The starting design is a 90-residue helical minibinder that lays its first two helices against a SAM domain-containing protein from Patellogastropoda. All structures and effects described here come from structure prediction rather than from an assay.

Target sequence: MNTNVAKADRKANIPDCLYWSCEEVADWIEELGFSKYRDCFLNNFIDGKKLITVTSSALPNMGVSDFTHIKIITAAVRELLDIPLEDSLEFSCYRNPRLLYLQLKSKTGYTYDHMTYNAFKIQNARFLKP

Starting design: SGFAKRLFKEFLKLVKDNVREIREKQRLLAELEKDPEKNEEEIRRVRRQLIELRYQLMDLLHAGAAIFKKMGARAYHEEAMALIEKYRNQ

Structure prediction before any mutation:
Amino acid sequence: MNTNVAKADRKANIPDCLYWSCEEVADWIEELGFSKYRDCFLNNFIDGKKLITVTSSALPNMGVSDFTHIKIITAAVRELLDIPLEDSLEFSCYRNPRLLYLQLKSKTGYTYDHMTYNAFKIQNARFLKP
Amino acid sequence: SGFAKRLFKEFLKLVKDNVREIREKQRLLAELEKDPEKNEEEIRRVRRQLIELRYQLMDLLHAGAAIFKKMGARAYHEEAMALIEKYRNQ
Repeated sequence: MNTNVAKADRKANIPDCLYWSCEEVADWIEELGFSKYRDCFLNNFIDGKKLITVTSSALPNMGVSDFTHIKIITAAVRELLDIPLEDSLEFSCYRNPRLLYLQLKSKTGYTYDHMTYNAFKIQNARFLKP
Repeated sequence: SGFAKRLFKEFLKLVKDNVREIREKQRLLAELEKDPEKNEEEIRRVRRQLIELRYQLMDLLHAGAAIFKKMGARAYHEEAMALIEKYRNQ
């Protein structure tokens, strides 16, 4: 059981993407190979703080309906936000979804008012189970 | 206190939800233990779930206390510390 070192190392870091403008997010979508969705992200005003809302249920409403593309984009967003996907990591996020949710709400501020714990769990269900 | 107050309300909702889930599992365990030989596997599973839920509760409480301390929200920090003490003896 890993104990203290990883926690101390992580408390100072905020993902750089949270400070991205809408144009920087759009540039990142192009770098992923999805230049055709650049305007989708711009027209929906997706900046770095809104990346958490780019989910499999939200992307069709933005004009992204290709299931394979949705899987790639949502996986890339989760990696960019430093939300662990793999079971090999011994972080509390896989074992404590309430803690992860609280930490998210504390970092992203008021702009994510519409995110609820139940919505968070549904959007992340496959990543929160052991 | 706008942001800190809203965050504290979210924190309390999460704590209460965690406790409610513990109570639900405790009631399920009591029902299963009426026939322990028939329900042996499920009893072990529910007991493990209860252990995890209690660790999750304490981790959540300590995380909340640390957040409010870092924000300088002393009253909310003190309330989180009181919750830690309340649930430590369970």

Binder Leu7, Phe11, Leu14, Leu60 and Ile67 gather around target Leu102, while binder Asp17 and Glu21 form salt bridges with target Arg98. Each candidate carries mutations in the best binder so far, called the reference.

The first candidate carries Q56D. Binder Gln56, in helix 2, contacts target Asn96 and hydrogen-bonds to the backbone of target Arg95. Following this mutation, the binder is predicted to bind more tightly. The pose shifts, Asp56 and binder Glu52 form salt bridges with target Arg78, and binder Arg48 and Ile51 reach target Asp82 and Ile83. Charge pairing probably helps, and this becomes the reference.

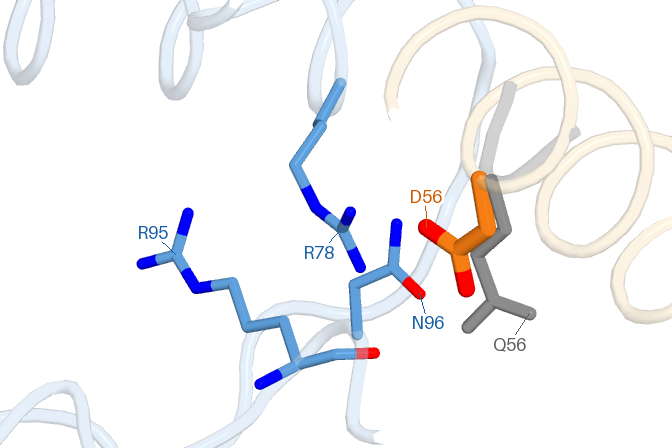
Q56D near target Arg78, Arg95 and Asn96, with the old side chain gray, the new one orange and target residues blue. In every panel, a dashed line is a polar contact in that particular model; the description keeps to bonds found in a majority of the models.

The next candidate combines E10K, R48E and I51V. Binder Glu10 hydrogen-bonds to target Tyr101, Arg48 touches target Asp82 and Pro84, and Ile51 rests against target Leu81 and Ile83. The predicted effect is strongly unfavorable for binding. No reliable pose emerges. Placing an acid beside Asp82 could contribute, but the mutations cannot be separated.

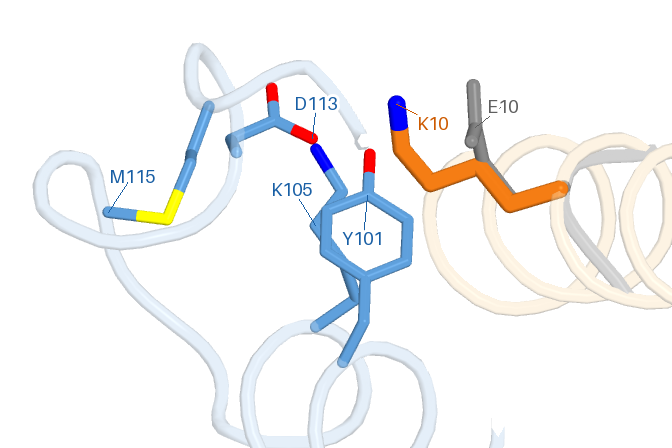
E10K near target Tyr101, Lys105, Asp113 and Met115, overlaid on the earlier pose.

N18T, I51H and E52D alter the binder residues that meet target Arg98, Leu81/Ile83 and Arg78, respectively. The computed result is a large loss in binding relative to the reference. The binder cannot be placed with confidence; a shorter acid may miss Arg78, and histidine may suit the hydrophobic patch poorly.

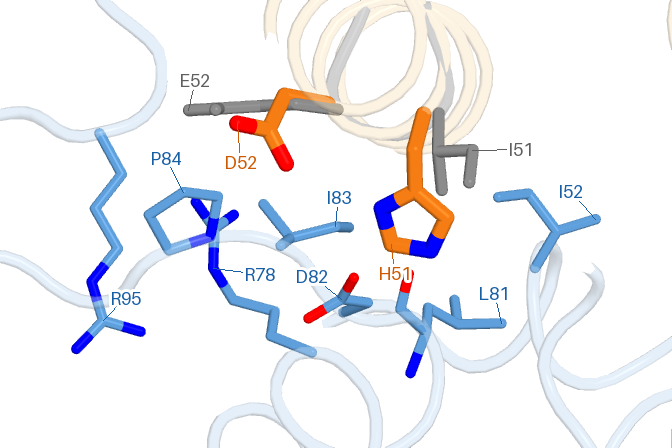
E52D and I51H near target Arg78, Leu81 and Ile83, overlaid on the earlier pose.

K13R and K16R in helix 1 and L50I in helix 2 replace residues with no persistent target contact. Once they are made, the binder is expected to grip the target far more tightly. The new side chains also stay off the target. Elsewhere, binder Met58 gains contact with target Ile52 and Thr53, binder Arg20 no longer crowds the like-charged target Arg98, and binder Asp59 loses a hydrogen bond to the backbone of target Ser56. The benefit is presumably indirect, and all three mutations enter the reference.

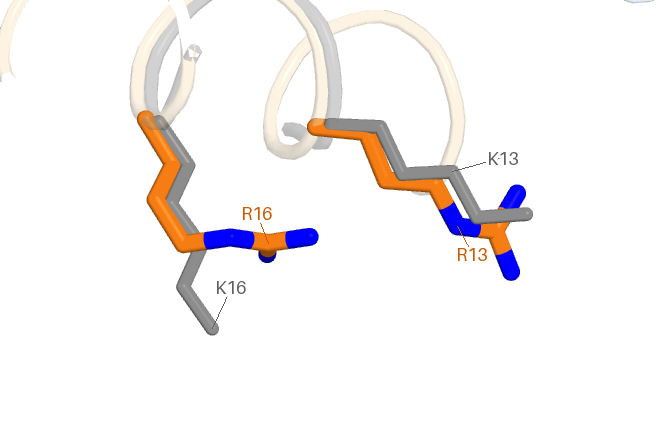
K13R and K16R, with no target residue close enough to draw.

E33L changes a helix 1 position away from the interface, while D56Q replaces the aspartate paired with target Arg78. Here the prediction is that binding goes up. Gln56 regains its hydrogen bond to the backbone of target Arg95 as the salt bridge disappears. Since aspartate was favored earlier, either Leu33 supplies the gain or the preference at position 56 depends on its surroundings. Both mutations are carried forward.

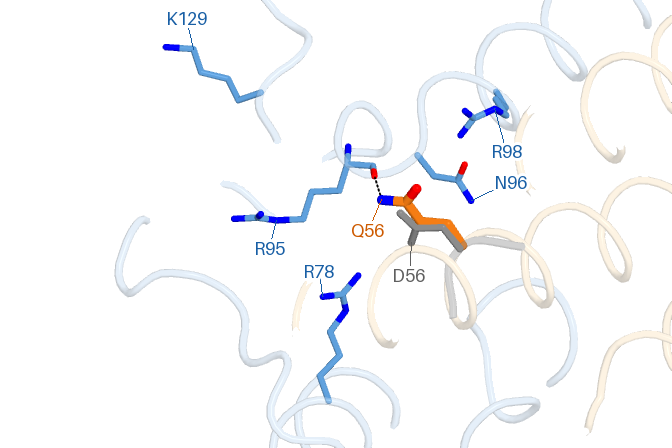
D56Q near target Arg78, Arg95 and Asn96.

E52R and D59E come next. Binder Glu52 pairs with target Arg78, and Asp59 hydrogen-bonds to target Thr55 and Ser57 and touches Leu99. With these mutations, the modelled interaction is severely undermined. In a shifted pose, Arg52 has no lasting partner and Glu59 bonds to target Asn96 instead. Both the charge reversal and the longer acid are plausible causes.

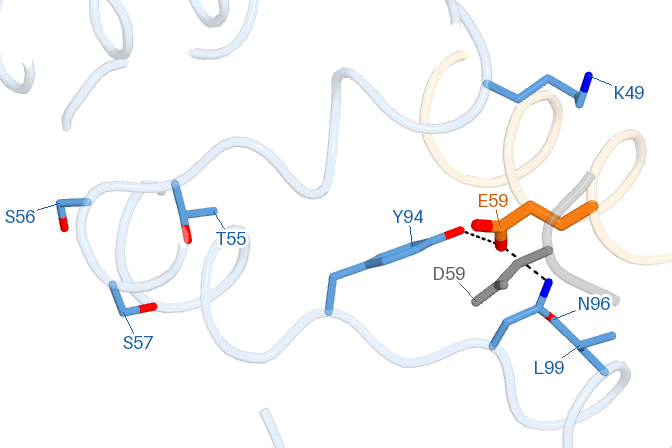
D59E near target Thr55, Ser57, Asn96 and Leu99.

Another candidate joins D17S, Y55F and Q56D. Binder Asp17 pairs with target Arg98, and Gln56 meets target Arg95 and Asn96. Tyr55 nestles among target Ile52, Val54, Thr55, Val77, Arg78, Leu81 and Ile83, hydrogen-bonding to the Val54 backbone. This binder is predicted to bind far less tightly. Ser17 makes a hydrogen bond in place of the salt bridge, Phe55 loses the backbone bond and some packing, and Asp56 does not pair with Arg78 this time. The weakened polar contacts may add up.

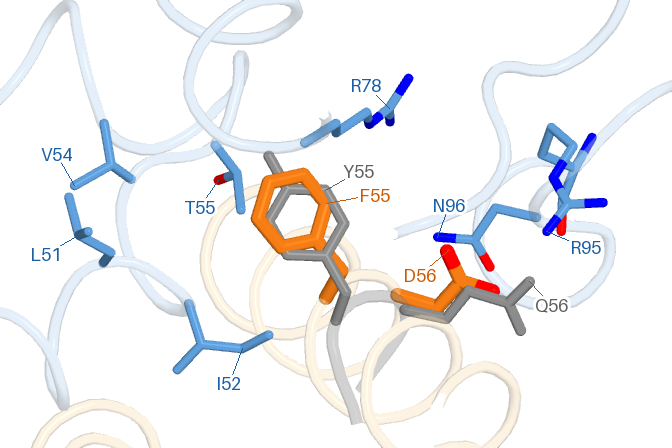
Y55F and Q56D near target Ile52, Val54, Arg78 and Asn96.

Y55P alone replaces that same extensively contacting tyrosine. The computed effect on binding is highly unfavorable. Pro55 holds no stable contact, the pose moves, and the salt bridges to target Asp82 and Arg78 break. Proline probably both vacates the site and distorts helix 2.

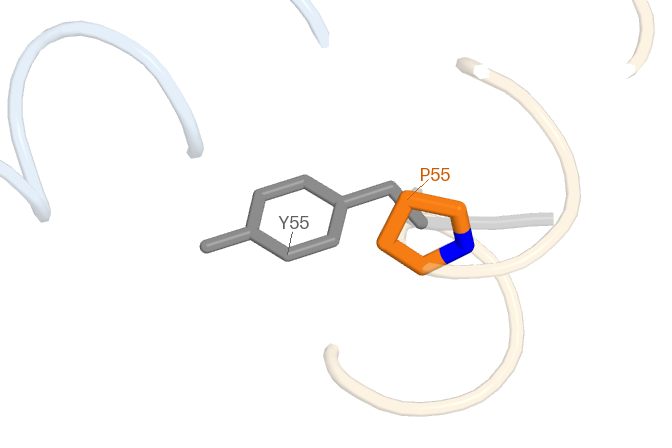
Y55P, with the old binder overlaid on the new pose and no target residue close enough to draw.

N18Q, Y55F and D59E change a binder contact with target Arg98, the tyrosine bonded to target Val54, and the aspartate bonded to target Thr55 and Ser57. Predicted binding shows a large loss against the reference. Gln18 adds a hydrogen bond to Arg98, but binder Asp17 loses its salt bridge there. Phe55 retains only target Ile52, and Glu59 again turns to target Asn96, suggesting that the tyrosine hydroxyl, the short acid or both help seat helix 2.

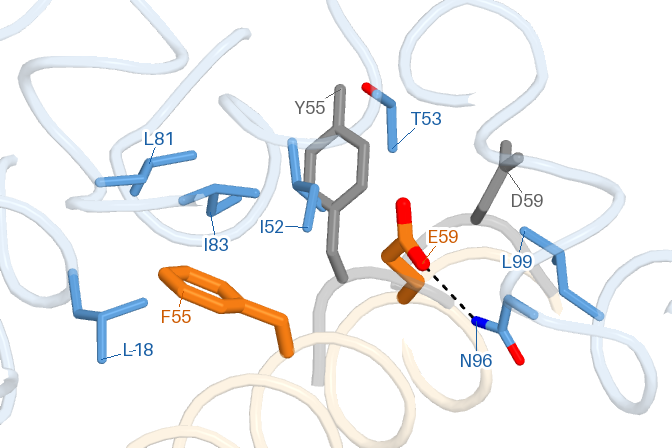
Y55F and D59E near target Ile52, Asn96 and Leu99.

E10R, E37W and D59P replace the binder's partner for target Tyr101, a loop residue off the interface, and the aspartate at target Thr55 and Ser57. The binder is then expected to grip much more loosely. The pose shifts: Arg10 still bonds to Tyr101 but approaches the positive target Lys105, Trp37 stays clear, and Pro59 only grazes the target. Repulsion, lost hydrogen bonds and helix strain could all contribute.

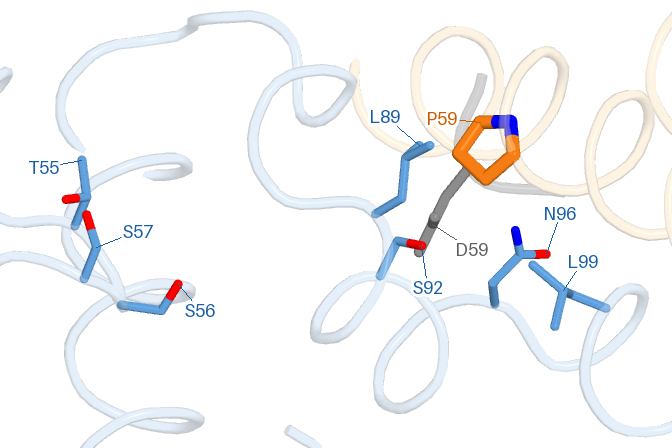
D59P near target Thr55, Ser57, Asn96 and Leu99.

R48L, I51K and H62Y all lie in helix 2, where Arg48 pairs with target Asp82, Ile51 touches target Ile83, and His62 lies against target Ser57 and Ala58. The prediction has binding sharply down. Leu48 and Lys51 make only glancing contacts, and Tyr62 moves to target Thr53. Losing a salt bridge and putting a charge beside a hydrophobic patch are likely costs.

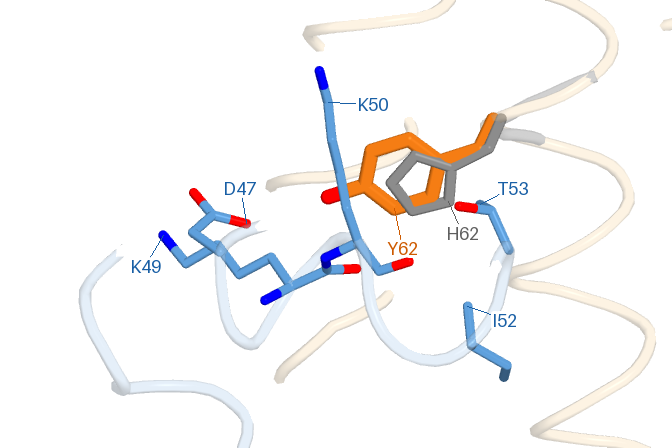
H62Y near target Lys50, Ile52 and Thr53, with the old binder overlaid on the new pose.

I51L and H62F revisit the binder positions facing target Ile83 and Ser57/Ala58. The modelled interaction is preserved at about the reference level. Leu51 adds target Ile52 and Leu81, and Phe62 adds target Thr53, while binder Arg88 nears the like-charged target Lys50. These nonpolar replacements appear tolerated, but the reference is unchanged.

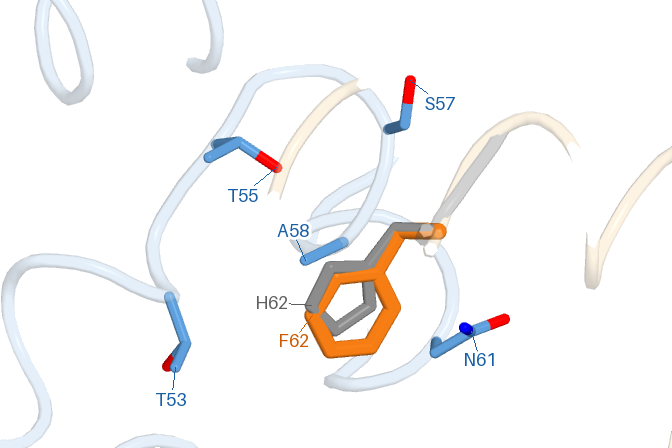
H62F near target Thr53, Ser57 and Ala58.

R6E reverses a helix 1 charge that pairs with target Asp113 beside Tyr110. This binder is predicted to bind about as tightly as the reference, which stays. Glu6 merely brushes Tyr110, so the lost salt bridge seems to contribute little, perhaps because it is exposed to solvent.

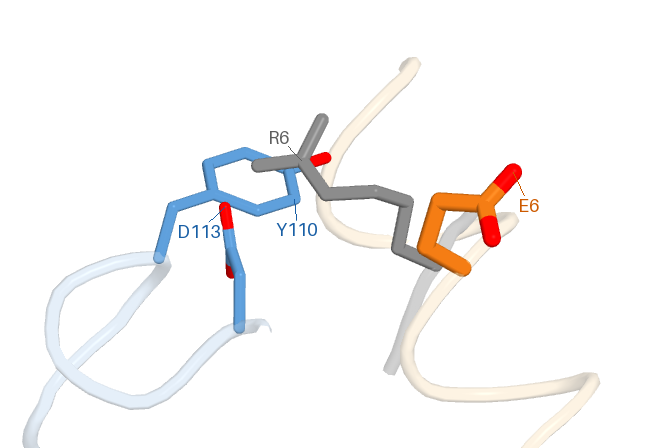
R6E near target Tyr110 and Asp113.

M58R replaces the helix 2 methionine lying against target Ile52 and Thr53. The predicted effect is markedly unfavorable. Arg58 finds no steady partner, and the pose shifts, breaking contacts with target Arg78, Asp82 and Ile83. A charged group is probably ill suited to this nonpolar contact.

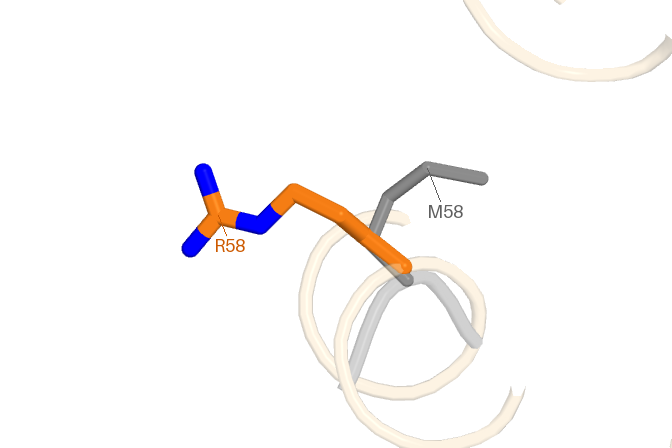
M58R, with the old binder overlaid on the new pose and no target residue close enough to draw.

F3V shrinks a residue near the binder's N-terminus that touches target Ser106 and Gly109. Computed binding is roughly on par with the reference, which is retained. Val3 leaves the target and binder Arg6 loses its salt bridge to target Asp113, again suggesting that this end of helix 1 matters little.

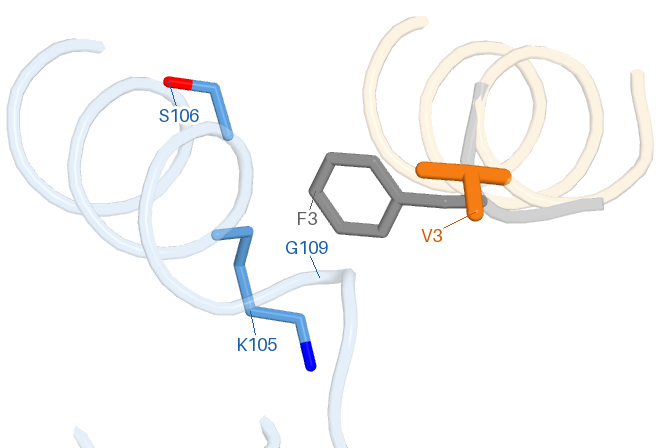
F3V near target Lys105, Ser106 and Gly109.

L7F and R48Q alter the binder leucine against target Leu102, Lys105 and Ser106 and the arginine paired with target Asp82. Once both are made, the binder is expected to hold the target far more loosely. Phe7 keeps the same partners, but Gln48 disengages and the shifted pose loses contacts with target Arg78 and Ile83. The missing salt bridge may be responsible, although the bulkier ring could also displace the binder.

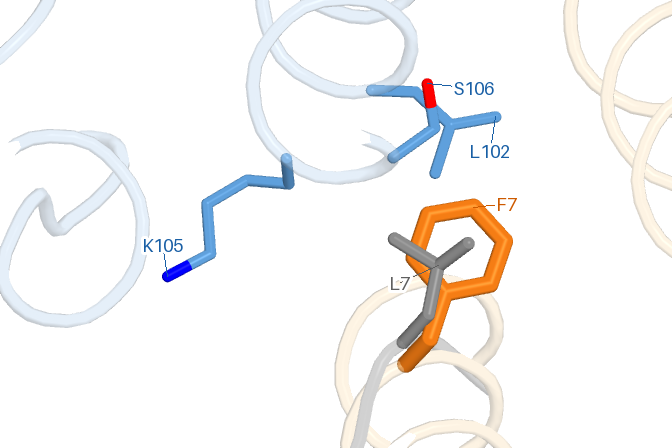
L7F near target Leu102, Lys105 and Ser106.

The best design overall carries K13R, K16R, E33L and L50I, with Gln56 restored. It has a confidently modelled interface and is predicted to bind far better than the starting design, although none of these four side chains steadily touches the target.

Final design: SGFAKRLFKEFLRLVRDNVREIREKQRLLAELLKDPEKNEEEIRRVRRQIIELRYQLMDLLHAGAAIFKKMGARAYHEEAMALIEKYRNQ

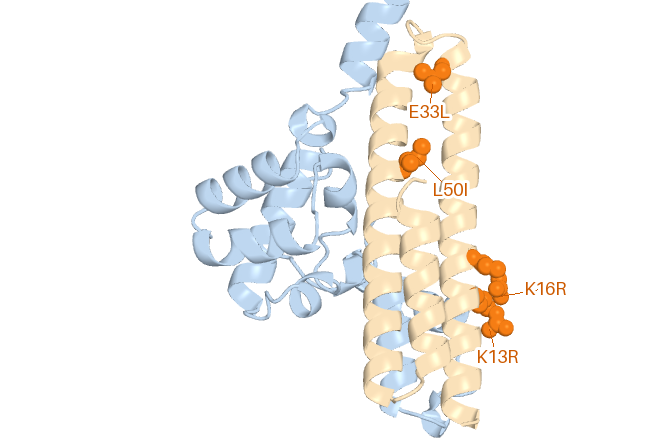
The final complex, with the target pale blue, the binder pale orange and side chains that differ from the start as orange spheres.

For this target, the predictions favor a helix 2 that presents tyrosine at position 55, filling the site by target Val54 and bonding to its backbone, and a nonpolar methionine at 58 against target Ile52. Only these two positions show a loss when mutated alone. Combined mutations also support keeping binder Asp59 at target Thr55 and Ser57, Arg48 opposite target Asp82, Glu52 opposite target Arg78, and isoleucine or leucine at 51 beside target Ile83. Position 56 accepts glutamine or aspartate, depending on context.

The final model also retains the hydrophobic cluster around target Leu102 and the acids facing target Arg98, though these are little tested, while binder positions 3 and 6 tolerate the changes tried. The predictions argue against proline at the helix 2 interface, charges on its nonpolar contacts, and candidates that remove its salt bridges, lengthen Asp59 or drop the Tyr55 hydroxyl.